# Design review of an antibody Fv against Aquitalea uracil-DNA glycosylase

The starting design was an antibody Fv that sat with both VH and VL against its target, uracil-DNA glycosylase from Aquitalea.

Target sequence: MPATGQSTAPRPGCLACRHYHISHDARFPYACRALHIKSKRQPCIDVLEASGQPCLYRQQKTAPPS

Starting design: VH: EVQLQQSGTVLARPGASVKMSCEASGYISTMSTMHWVKQRPGQGLEWIGAIFPLLNQISYIQKFKGKAKLTAVTSTTSVYMELSSLTNEDSAVYYCTLRDGYTDYDYWGQGTLVTVSA VL: EIVLTQSPVTLSVTPGDSVSLSCRASRDVDDYLHWFQQTSHESPRLLIKYASTLASGIPSRFSGSGSGTDFTLSINSVETEDFGMYFCQQFYDDDLTFGGGTKLEIK

Co-folded model of the target and the binder:
Amino acid sequence: MPATGQSTAPRPGCLACRHYHISHDARFPYACRALHIKSKRQPCIDVLEASGQPCLYRQQKTAPPS
Amino acid sequence: EVQLQQSGTVLARPGASVKMSCEASGYISTMSTMHWVKQRPGQGLEWIGAIFPLLNQISYIQKFKGKAKLTAVTSTTSVYMELSSLTNEDSAVYYCTLRDGYTDYDYWGQGTLVTVSA
Amino acid sequence: EIVLTQSPVTLSVTPGDSVSLSCRASRDVDDYLHWFQQTSHESPRLLIKYASTLASGIPSRFSGSGSGTDFTLSINSVETEDFGMYFCQQFYDDDLTFGGGTKLEIK
Repeated sequence: MPATGQSTAPRPGCLACRHYHISHDARFPYACRALHIKSKRQPCIDVLEASGQPCLYRQQKTAPPS
Repeated sequence: EVQLQQSGTVLARPGASVKMSCEASGYISTMSTMHWVKQRPGQGLEWIGAIFPLLNQISYIQKFKGKAKLTAVTSTTSVYMELSSLTNEDSAVYYCTLRDGYTDYDYWGQGTLVTVSA
Repeated sequence: EIVLTQSPVTLSVTPGDSVSLSCRASRDVDDYLHWFQQTSHESPRLLIKYASTLASGIPSRFSGSGSGTDFTLSINSVETEDFGMYFCQQFYDDDLTFGGGTKLEIK
């Protein structure tokens, strides 16, 4: 009997976003090239908490369905 | 449409400070970053730094650390840049430019001319 | 700091000529490079985003190509309104930098 219905889709995050990278600044190691910010944690977390909505500029590395 | 309106021309003496403003109007995403750029007469463009008002995140290129100070008011549509300890090398046009994270489009203010003379 | 070297420094042409302007980065910047135009007495304006995408409202005679370290801005059939300064800008690094500019002037 296969285990179905256990999956919860992973929340979208910075790790799959082409604009996400590790910065050269140890104080703010997590960065987004699209927003030109760096942070002490993944920028998408900060954006979600401050705005109440996910980052609008996220672009996945893997081609999403159209 | 989006407009960036900058404060007027400044005449200053060496050693003084100047504070200039940039106010955005029109439809602007909360995920927008305000950048500041220096251009001396007949010269190229020099990036100073940026402020992301949503998170109050501020960065400066090393040359301008201690020279420039960026702030945002409670309104996310207004930012300020203060230049301190002015010298003749600070005489330039200073642009604010808004990079809207949603449209990925750069909007530019009209520039603020700063003239430092003895 | 990523240094952007633009060449030539000055390019003198007649309206109708086609030209190419070069921007070379000291390190790989992927396609995180914009091209800006500044005509006299005006603020810069965006021409090309992400190395090759024409910005909204920019005439199709402008095009961009390249990635990594070598970038080209092309103008097919220069018009009199095109004379002025052209700057490349990288935003791959935490510190943004501009190239020194190319002046496009009438011969």

All structures and binding effects described here were computed, not measured in a laboratory. Numbering is sequential along each chain. Binder residues are marked VH or VL, and unmarked residues belong to the target.

CDR-H1 and CDR-H2 covered a largely nonpolar surface including Leu35, Ile37, Val47 and Leu56. His36 lay between the two domains, while VL formed salt bridges to Arg18 and Lys38 and rested tyrosines against His19 and Arg33. Each step was built on and compared with the baseline, the best design up to that point.

1. VH L54N+Y102K replaced a CDR-H2 leucine lying against Val47, Ala50 and Ser51 and a CDR-H3 tyrosine touching Leu56. Afterward, predicted affinity was about the same, and the baseline stood. The asparagine only grazed Ala50, while the lysine kept the Leu56 contact and hydrogen-bonded through its backbone to Tyr57. Gains and losses may have cancelled.

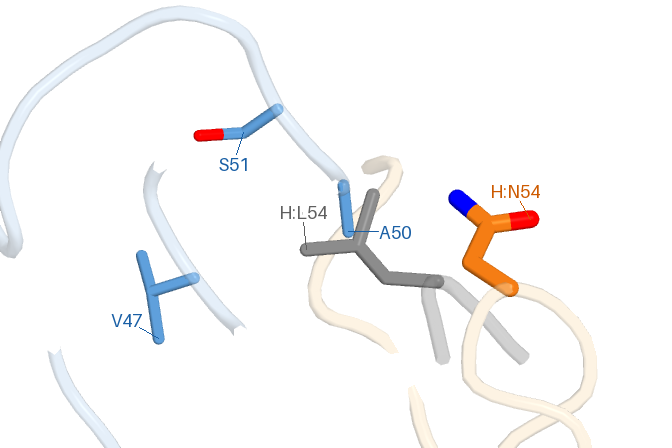
VH L54N is shown near Val47, Ala50 and Ser51, with the old side chain gray, the new one orange and target residues blue. In every panel, a dashed line is a polar contact in that particular model; the text goes by what most predictions agree on, which may be fewer bonds.

2. VH T30I changed a CDR-H1 threonine that brushed Ser51 and Gln53. The computed binding outcome was a wash, and the substitution was dropped. Isoleucine settled against Ser51, apparently too small an addition to matter.

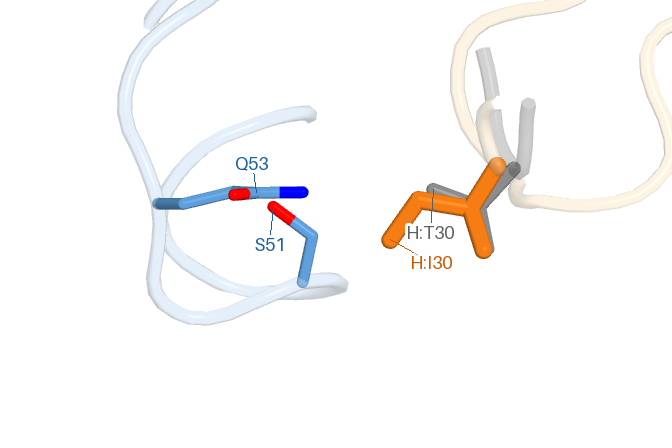
VH T30I is shown beside Ser51 and Gln53.

3. VH S29T+F52Y came with VL D93E+D94E. The serine had skimmed Leu56, and the phenylalanine had covered Leu35, Ile37 and Val47. Both CDR-L3 aspartates lay by His36, with VL Asp94 also pairing with Lys38. Modelled binding moved neither up nor down, so nothing was kept. Threonine leaned on Leu56, tyrosine lost Val47, and VL Glu94 preserved the salt bridge, as might be expected of conservative exchanges.

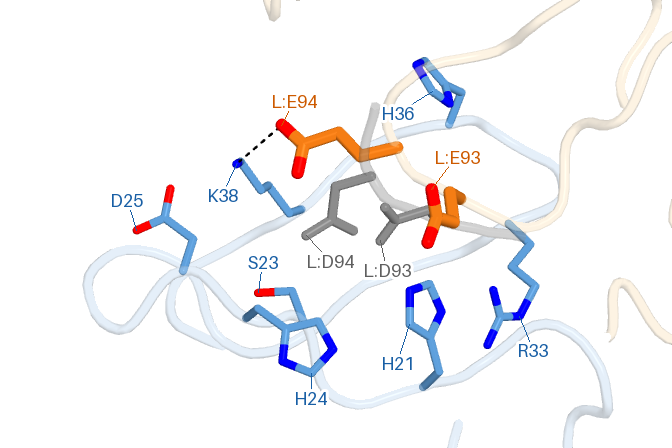
VL D93E+D94E is shown with nearby residues including Arg33, His36 and Lys38.

4. VH D104L accompanied VL Y32Q+Y92D+D93E. VL Tyr32 had hydrogen-bonded to Arg18 and His19, both tyrosines had rested on Arg33, and the aspartates were peripheral. The set was predicted to be binding-neutral and was left behind. Glutamine merely lay against Arg18, while VL Asp92 retained a backbone bond to Arg33. New contacts elsewhere, including VL Asp94 with His21, may have compensated.

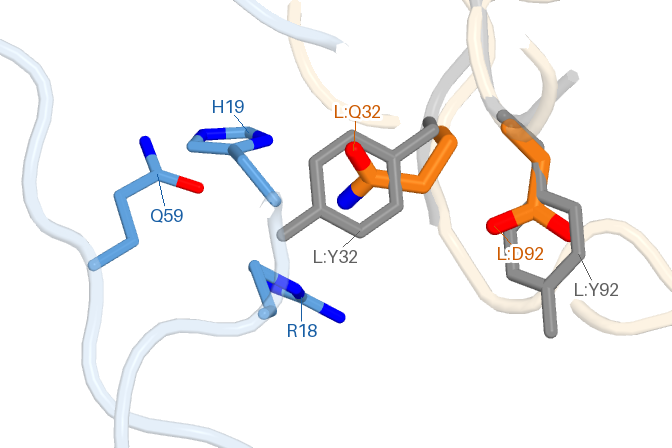
VL Y32Q+Y92D is shown near Arg18, His19 and Gln59, with the old binder laid onto the new pose.

5. VH T33Y+F52V+L55I and VL L96F altered, respectively, a hydrogen bond to the Leu35 backbone and contacts with the Ile37 patch, Asp46 and His36. They left computed affinity essentially unchanged and were not adopted. The new tyrosine covered Leu35 and His36, isoleucine reached Ile37, and phenylalanine stayed on His36. This perhaps offset the smaller valine and looser packing at VH Met31.

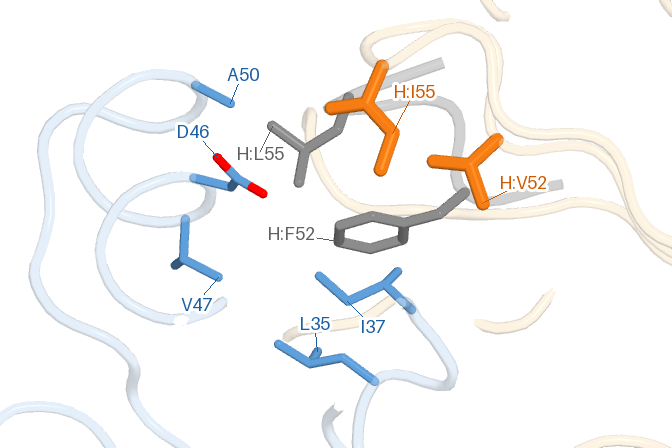
VH F52V+L55I is shown among Leu35, Ile37, Asp46 and Val47.

6. VH L55K and VL D31A+Y32E+L96V replaced the leucines touching Asp46 and His36, along with the CDR-L1 pair holding Arg18 and His19. Predicted affinity was far lower afterward, and the baseline stayed. The variant could not be placed reliably, so no contacts explained the loss, although removing the Arg18 salt bridge together with the neighboring ring was a plausible cause.

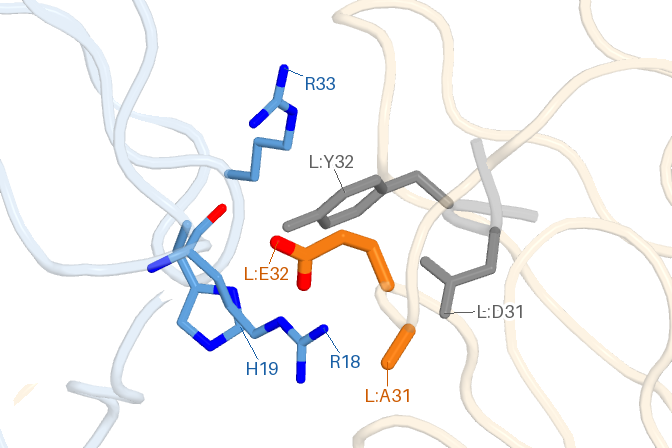
VL D31A+Y32E is shown with Arg18, His19 and Arg33.

7. VH R99I and VL D94E changed a CDR-H3 arginine with no lasting target contact and the aspartate bonded to His36 and Lys38. The predicted outcome for binding was a gain, and this became the baseline. The backbones of VH Ile99 and VH Met31 now hydrogen-bonded to Tyr57, while glutamate kept the aspartate's interactions. Removing arginine may have let the VH loops settle, though neither substitution was tested alone.

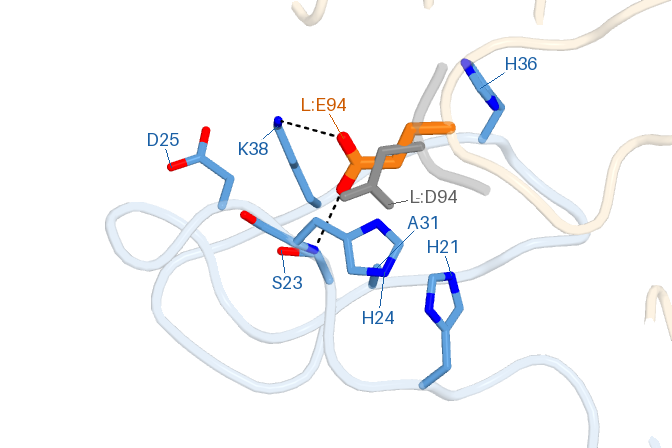
VL D94E is shown with surrounding residues including His36 and Lys38.

8. VH L54H+Y102G and VL D31P+Y32F changed VH contacts with Ala50, Ser51 and Leu56 and VL bonds to Arg18 and His19. Per the model, binding moved sharply downward, and the set was discarded. Histidine kept the leucine's contacts, but glycine lost Leu56, proline lost the salt bridge, and phenylalanine retained only packing against Arg33. Stripping CDR-L1 of its polar groups probably contributed.

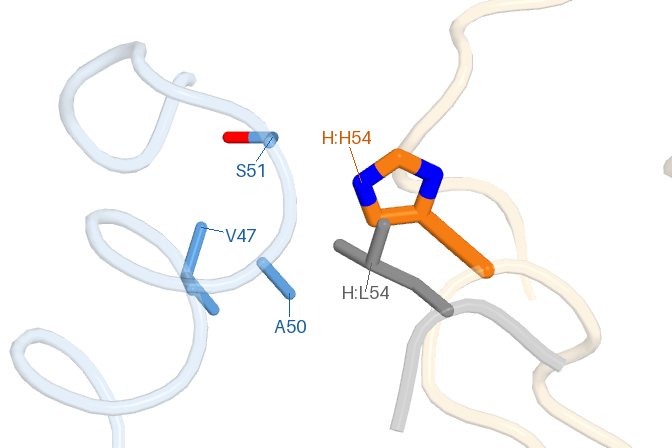
VH L54H is shown beside Val47, Ala50 and Ser51.

9. VH M31Q replaced a CDR-H1 methionine that lay against Val47 and the loop from Gln53 to Leu56. It was a predicted gain for binding and was carried forward. Glutamine kept much of the packing and added hydrogen bonds to Ser51 and the backbones of Gln53, Pro54 and Leu56. Similar in reach to methionine, it likely satisfied polar groups that a thioether could not, outweighing a lost salt bridge between VL Glu94 and Lys38.

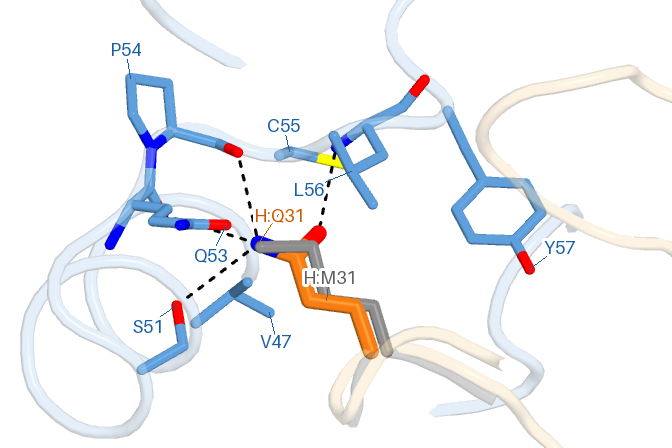
VH M31Q is shown with Val47, Ser51 and the stretch from Gln53 to Tyr57.

10. VH T30I+I99K changed a threonine grazing Ser51 and an isoleucine that had no persistent contact in this baseline. The pair kept expected affinity about level and was set aside. VH Ile30 met Ser51 and the VH Lys99 backbone bonded to Tyr57, without evident benefit.

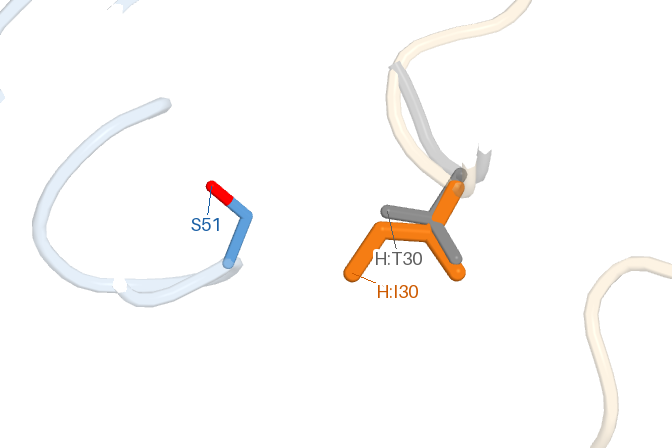
VH T30I is shown next to Ser51.

11. VH Q31M+G101H exchanged the glutamine bonded to Ser51 and the adjoining loop, and a CDR-H3 glycine at the edge of Tyr57. Modelled affinity was then lower, so the baseline held. Histidine engaged Ala34 and Tyr57, and the Lys38 salt bridge returned, but methionine lacked the amide's hydrogen bonds. Given step 9, their loss was the likely cause.

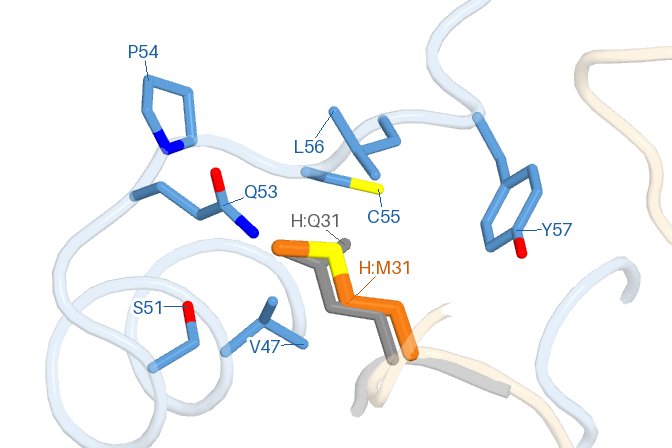
VH Q31M is shown with Val47, Ser51 and residues Gln53 through Tyr57.

12. VH L54Y+I99T was combined with VL F91Y+Y92W. The leucine had touched Ala50 and Ser51, the isoleucine had no stable partner, and both CDR-L3 rings had met Arg33. The computed binding outcome was a large loss, and nothing was retained. Tryptophan preserved its position's contacts and threonine's backbone bonded to Tyr57, but the new tyrosines scarcely reached Ala50 and Arg33. VH Phe52 also lost Val47, suggesting that added bulk disturbed the fit.

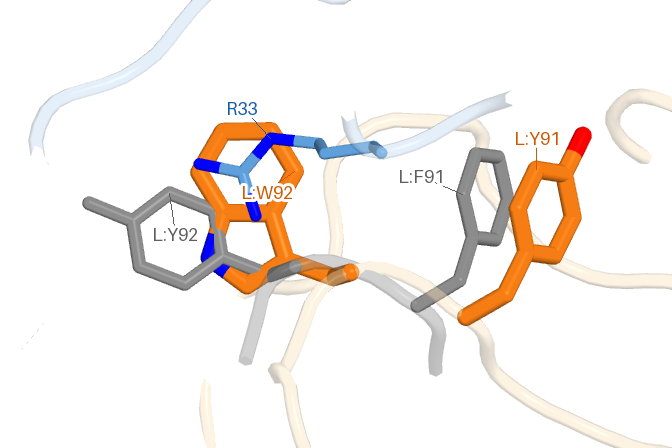
VL F91Y+Y92W is shown beside Arg33.

13. VH L54F and VL Y92K replaced the leucine on Ala50 and Ser51 and the tyrosine on Arg33. Predicted binding moved downward, leaving the baseline in place. Phenylalanine kept the leucine's partners, whereas lysine held only the backbone bond to Arg33. Trading a ring for a positive charge beside arginine may have hurt, as may the larger VH side chain.

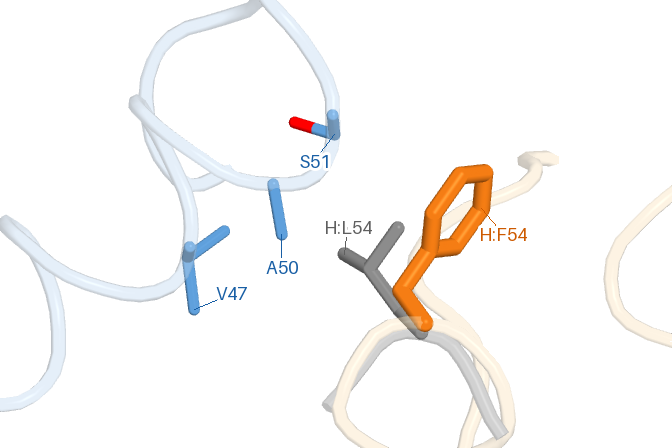
VH L54F is shown near Val47, Ala50 and Ser51.

14. VH T30I+G101N+D106I came with VL F91T. The threonine and glycine had brushed Ser51 and Tyr57, respectively, the aspartate had no regular contact, and the phenylalanine had rested on Arg33. The set was a modelled gain for binding and became the baseline. VH Asn101 fitted against Leu56 and Tyr57, and VH Ile30 met Ser51, while VL Thr91 largely released Arg33. Hydrogen bonds appeared from VH Ser32 to Tyr57 and from VH Asp104 to Gln59. A closer fit around Tyr57 seemed responsible, but no single substitution could be credited.

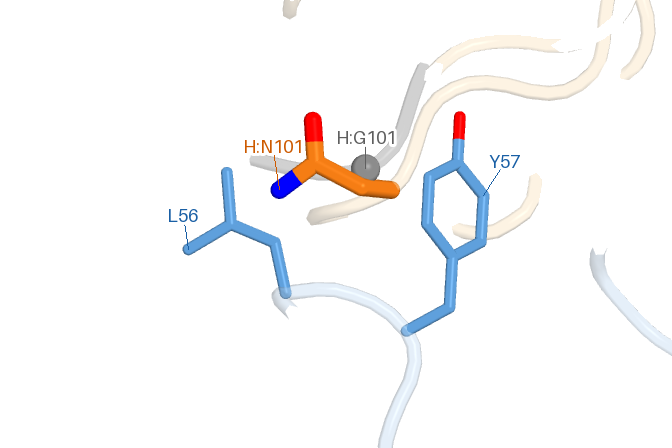
VH G101N is shown with Leu56 and Tyr57.

15. VH Q31T+N101G changed the glutamine bonded along the target's loop and the asparagine against Leu56 and Tyr57. It lowered predicted affinity greatly and was rejected. Threonine touched only Val47, and glycine offered just a backbone bond to Tyr57. Threonine was probably too short to replace the amide, with the loss of asparagine's packing perhaps adding to the cost.

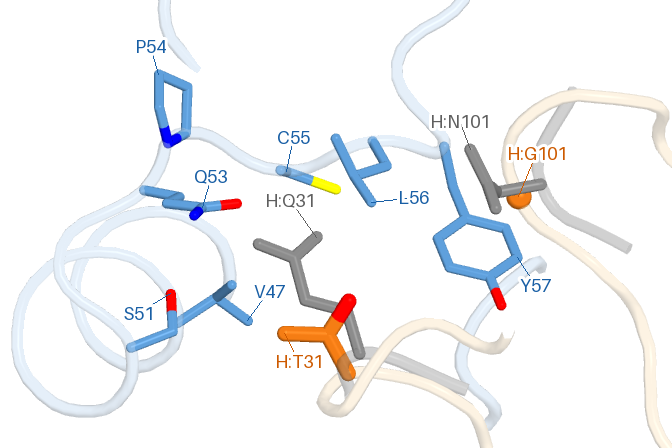
VH Q31T+N101G is shown with Val47, Ser51 and the segment from Gln53 to Tyr57.

16. VH I99K replaced an isoleucine that now both packed against Tyr57 and bonded to it through the backbone. Computed affinity stayed about the same, and isoleucine remained. Lysine kept the bond without the packing, suggesting that this side-chain contact mattered little.

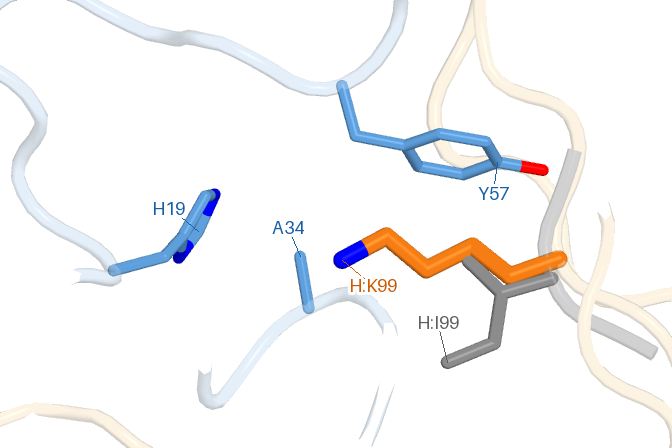
VH I99K is shown near His19, Ala34 and Tyr57.

17. VH S29E+L54W and VL Y32R+Y50S changed a serine near Leu56, the leucine on the target's helix, and the tyrosines against His19. The predicted binding result was a heavy loss, and the baseline was kept. With no dependable pose, the cause remained uncertain. Arginine near Arg18 and Arg33 could have been repelled, and tryptophan could have crowded the helix.

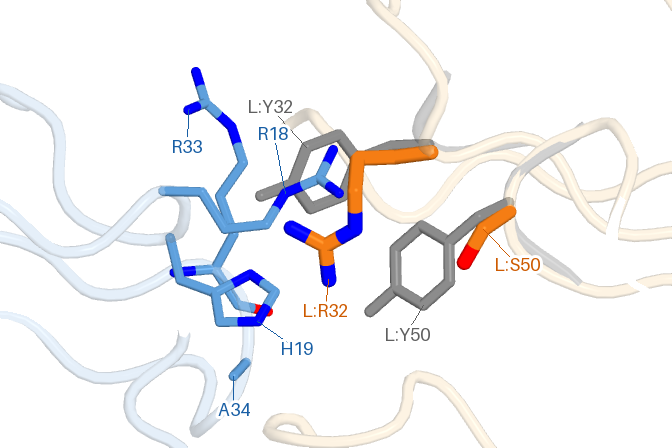
VL Y32R+Y50S is shown near Arg18, His19, Arg33 and Ala34, with the variant laid onto the earlier design's pose.

18. VH I99K+Y102L changed the isoleucine on Tyr57 and a tyrosine that no longer held the target. Per the model, binding moved neither way, and the pair was not kept. Lysine maintained the Tyr57 contacts and leucine found no partner, which probably explained the tolerance.

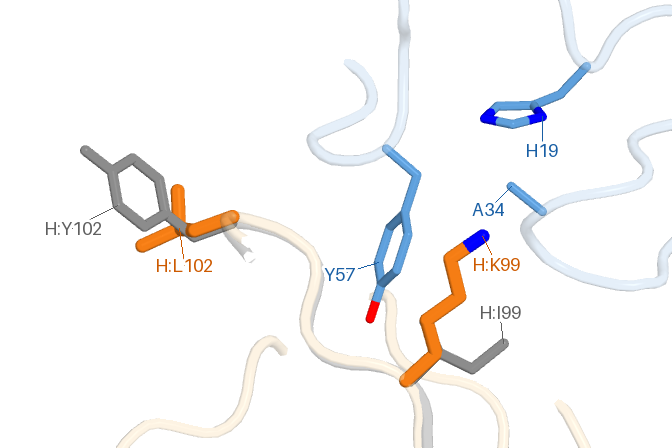
VH I99K+Y102L is shown with His19, Ala34 and Tyr57.

The best design overall came from step 14 and carried VH T30I+M31Q+R99I+G101N+D106I and VL F91T+D94E. Its interface was modelled with confidence, and its predicted binding was far better than the starting design's.

Final design: VH: EVQLQQSGTVLARPGASVKMSCEASGYISIQSTMHWVKQRPGQGLEWIGAIFPLLNQISYIQKFKGKAKLTAVTSTTSVYMELSSLTNEDSAVYYCTLIDNYTDYIYWGQGTLVTVSA VL: EIVLTQSPVTLSVTPGDSVSLSCRASRDVDDYLHWFQQTSHESPRLLIKYASTLASGIPSRFSGSGSGTDFTLSINSVETEDFGMYFCQQTYDEDLTFGGGTKLEIK

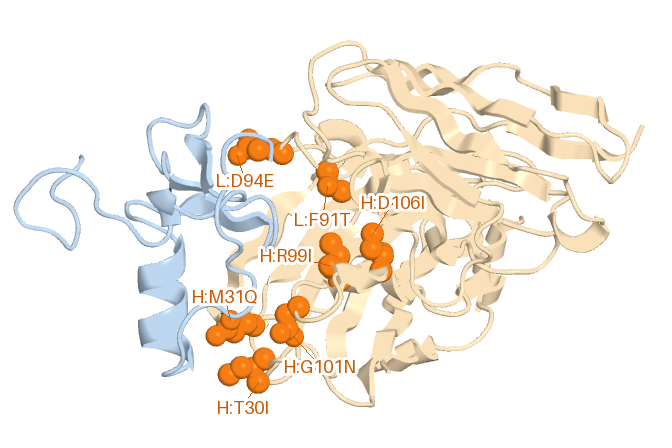
The whole final complex is shown with the target pale blue, the binder pale orange and side chains that differ from the start as orange spheres.

Against this target, the predictions most clearly favored glutamine at VH 31, long enough to pack against Val47 and Leu56 while hydrogen-bonding to the loop backbone. They also favored close contact with Tyr57, with asparagine at VH 101 and isoleucine or lysine at VH 99, although those gains arose in combinations. VH 102 tolerated lysine or leucine. On VL, the favored arrangement was an acid at 31 for Arg18, tyrosines at 32 and 92 for His19 and Arg33, and an acid at 94 near Lys38. VH His35 and VH Trp47 packed against His36 but were never varied.

The predictions argued against shortening VH Gln31, replacing VH Leu54 with a ring, removing VL Asp31 together with VL Tyr32, or placing positive charges near Arg18 and Arg33. Each of these cautions came from combined substitutions, so the share owed to any one position remained unresolved.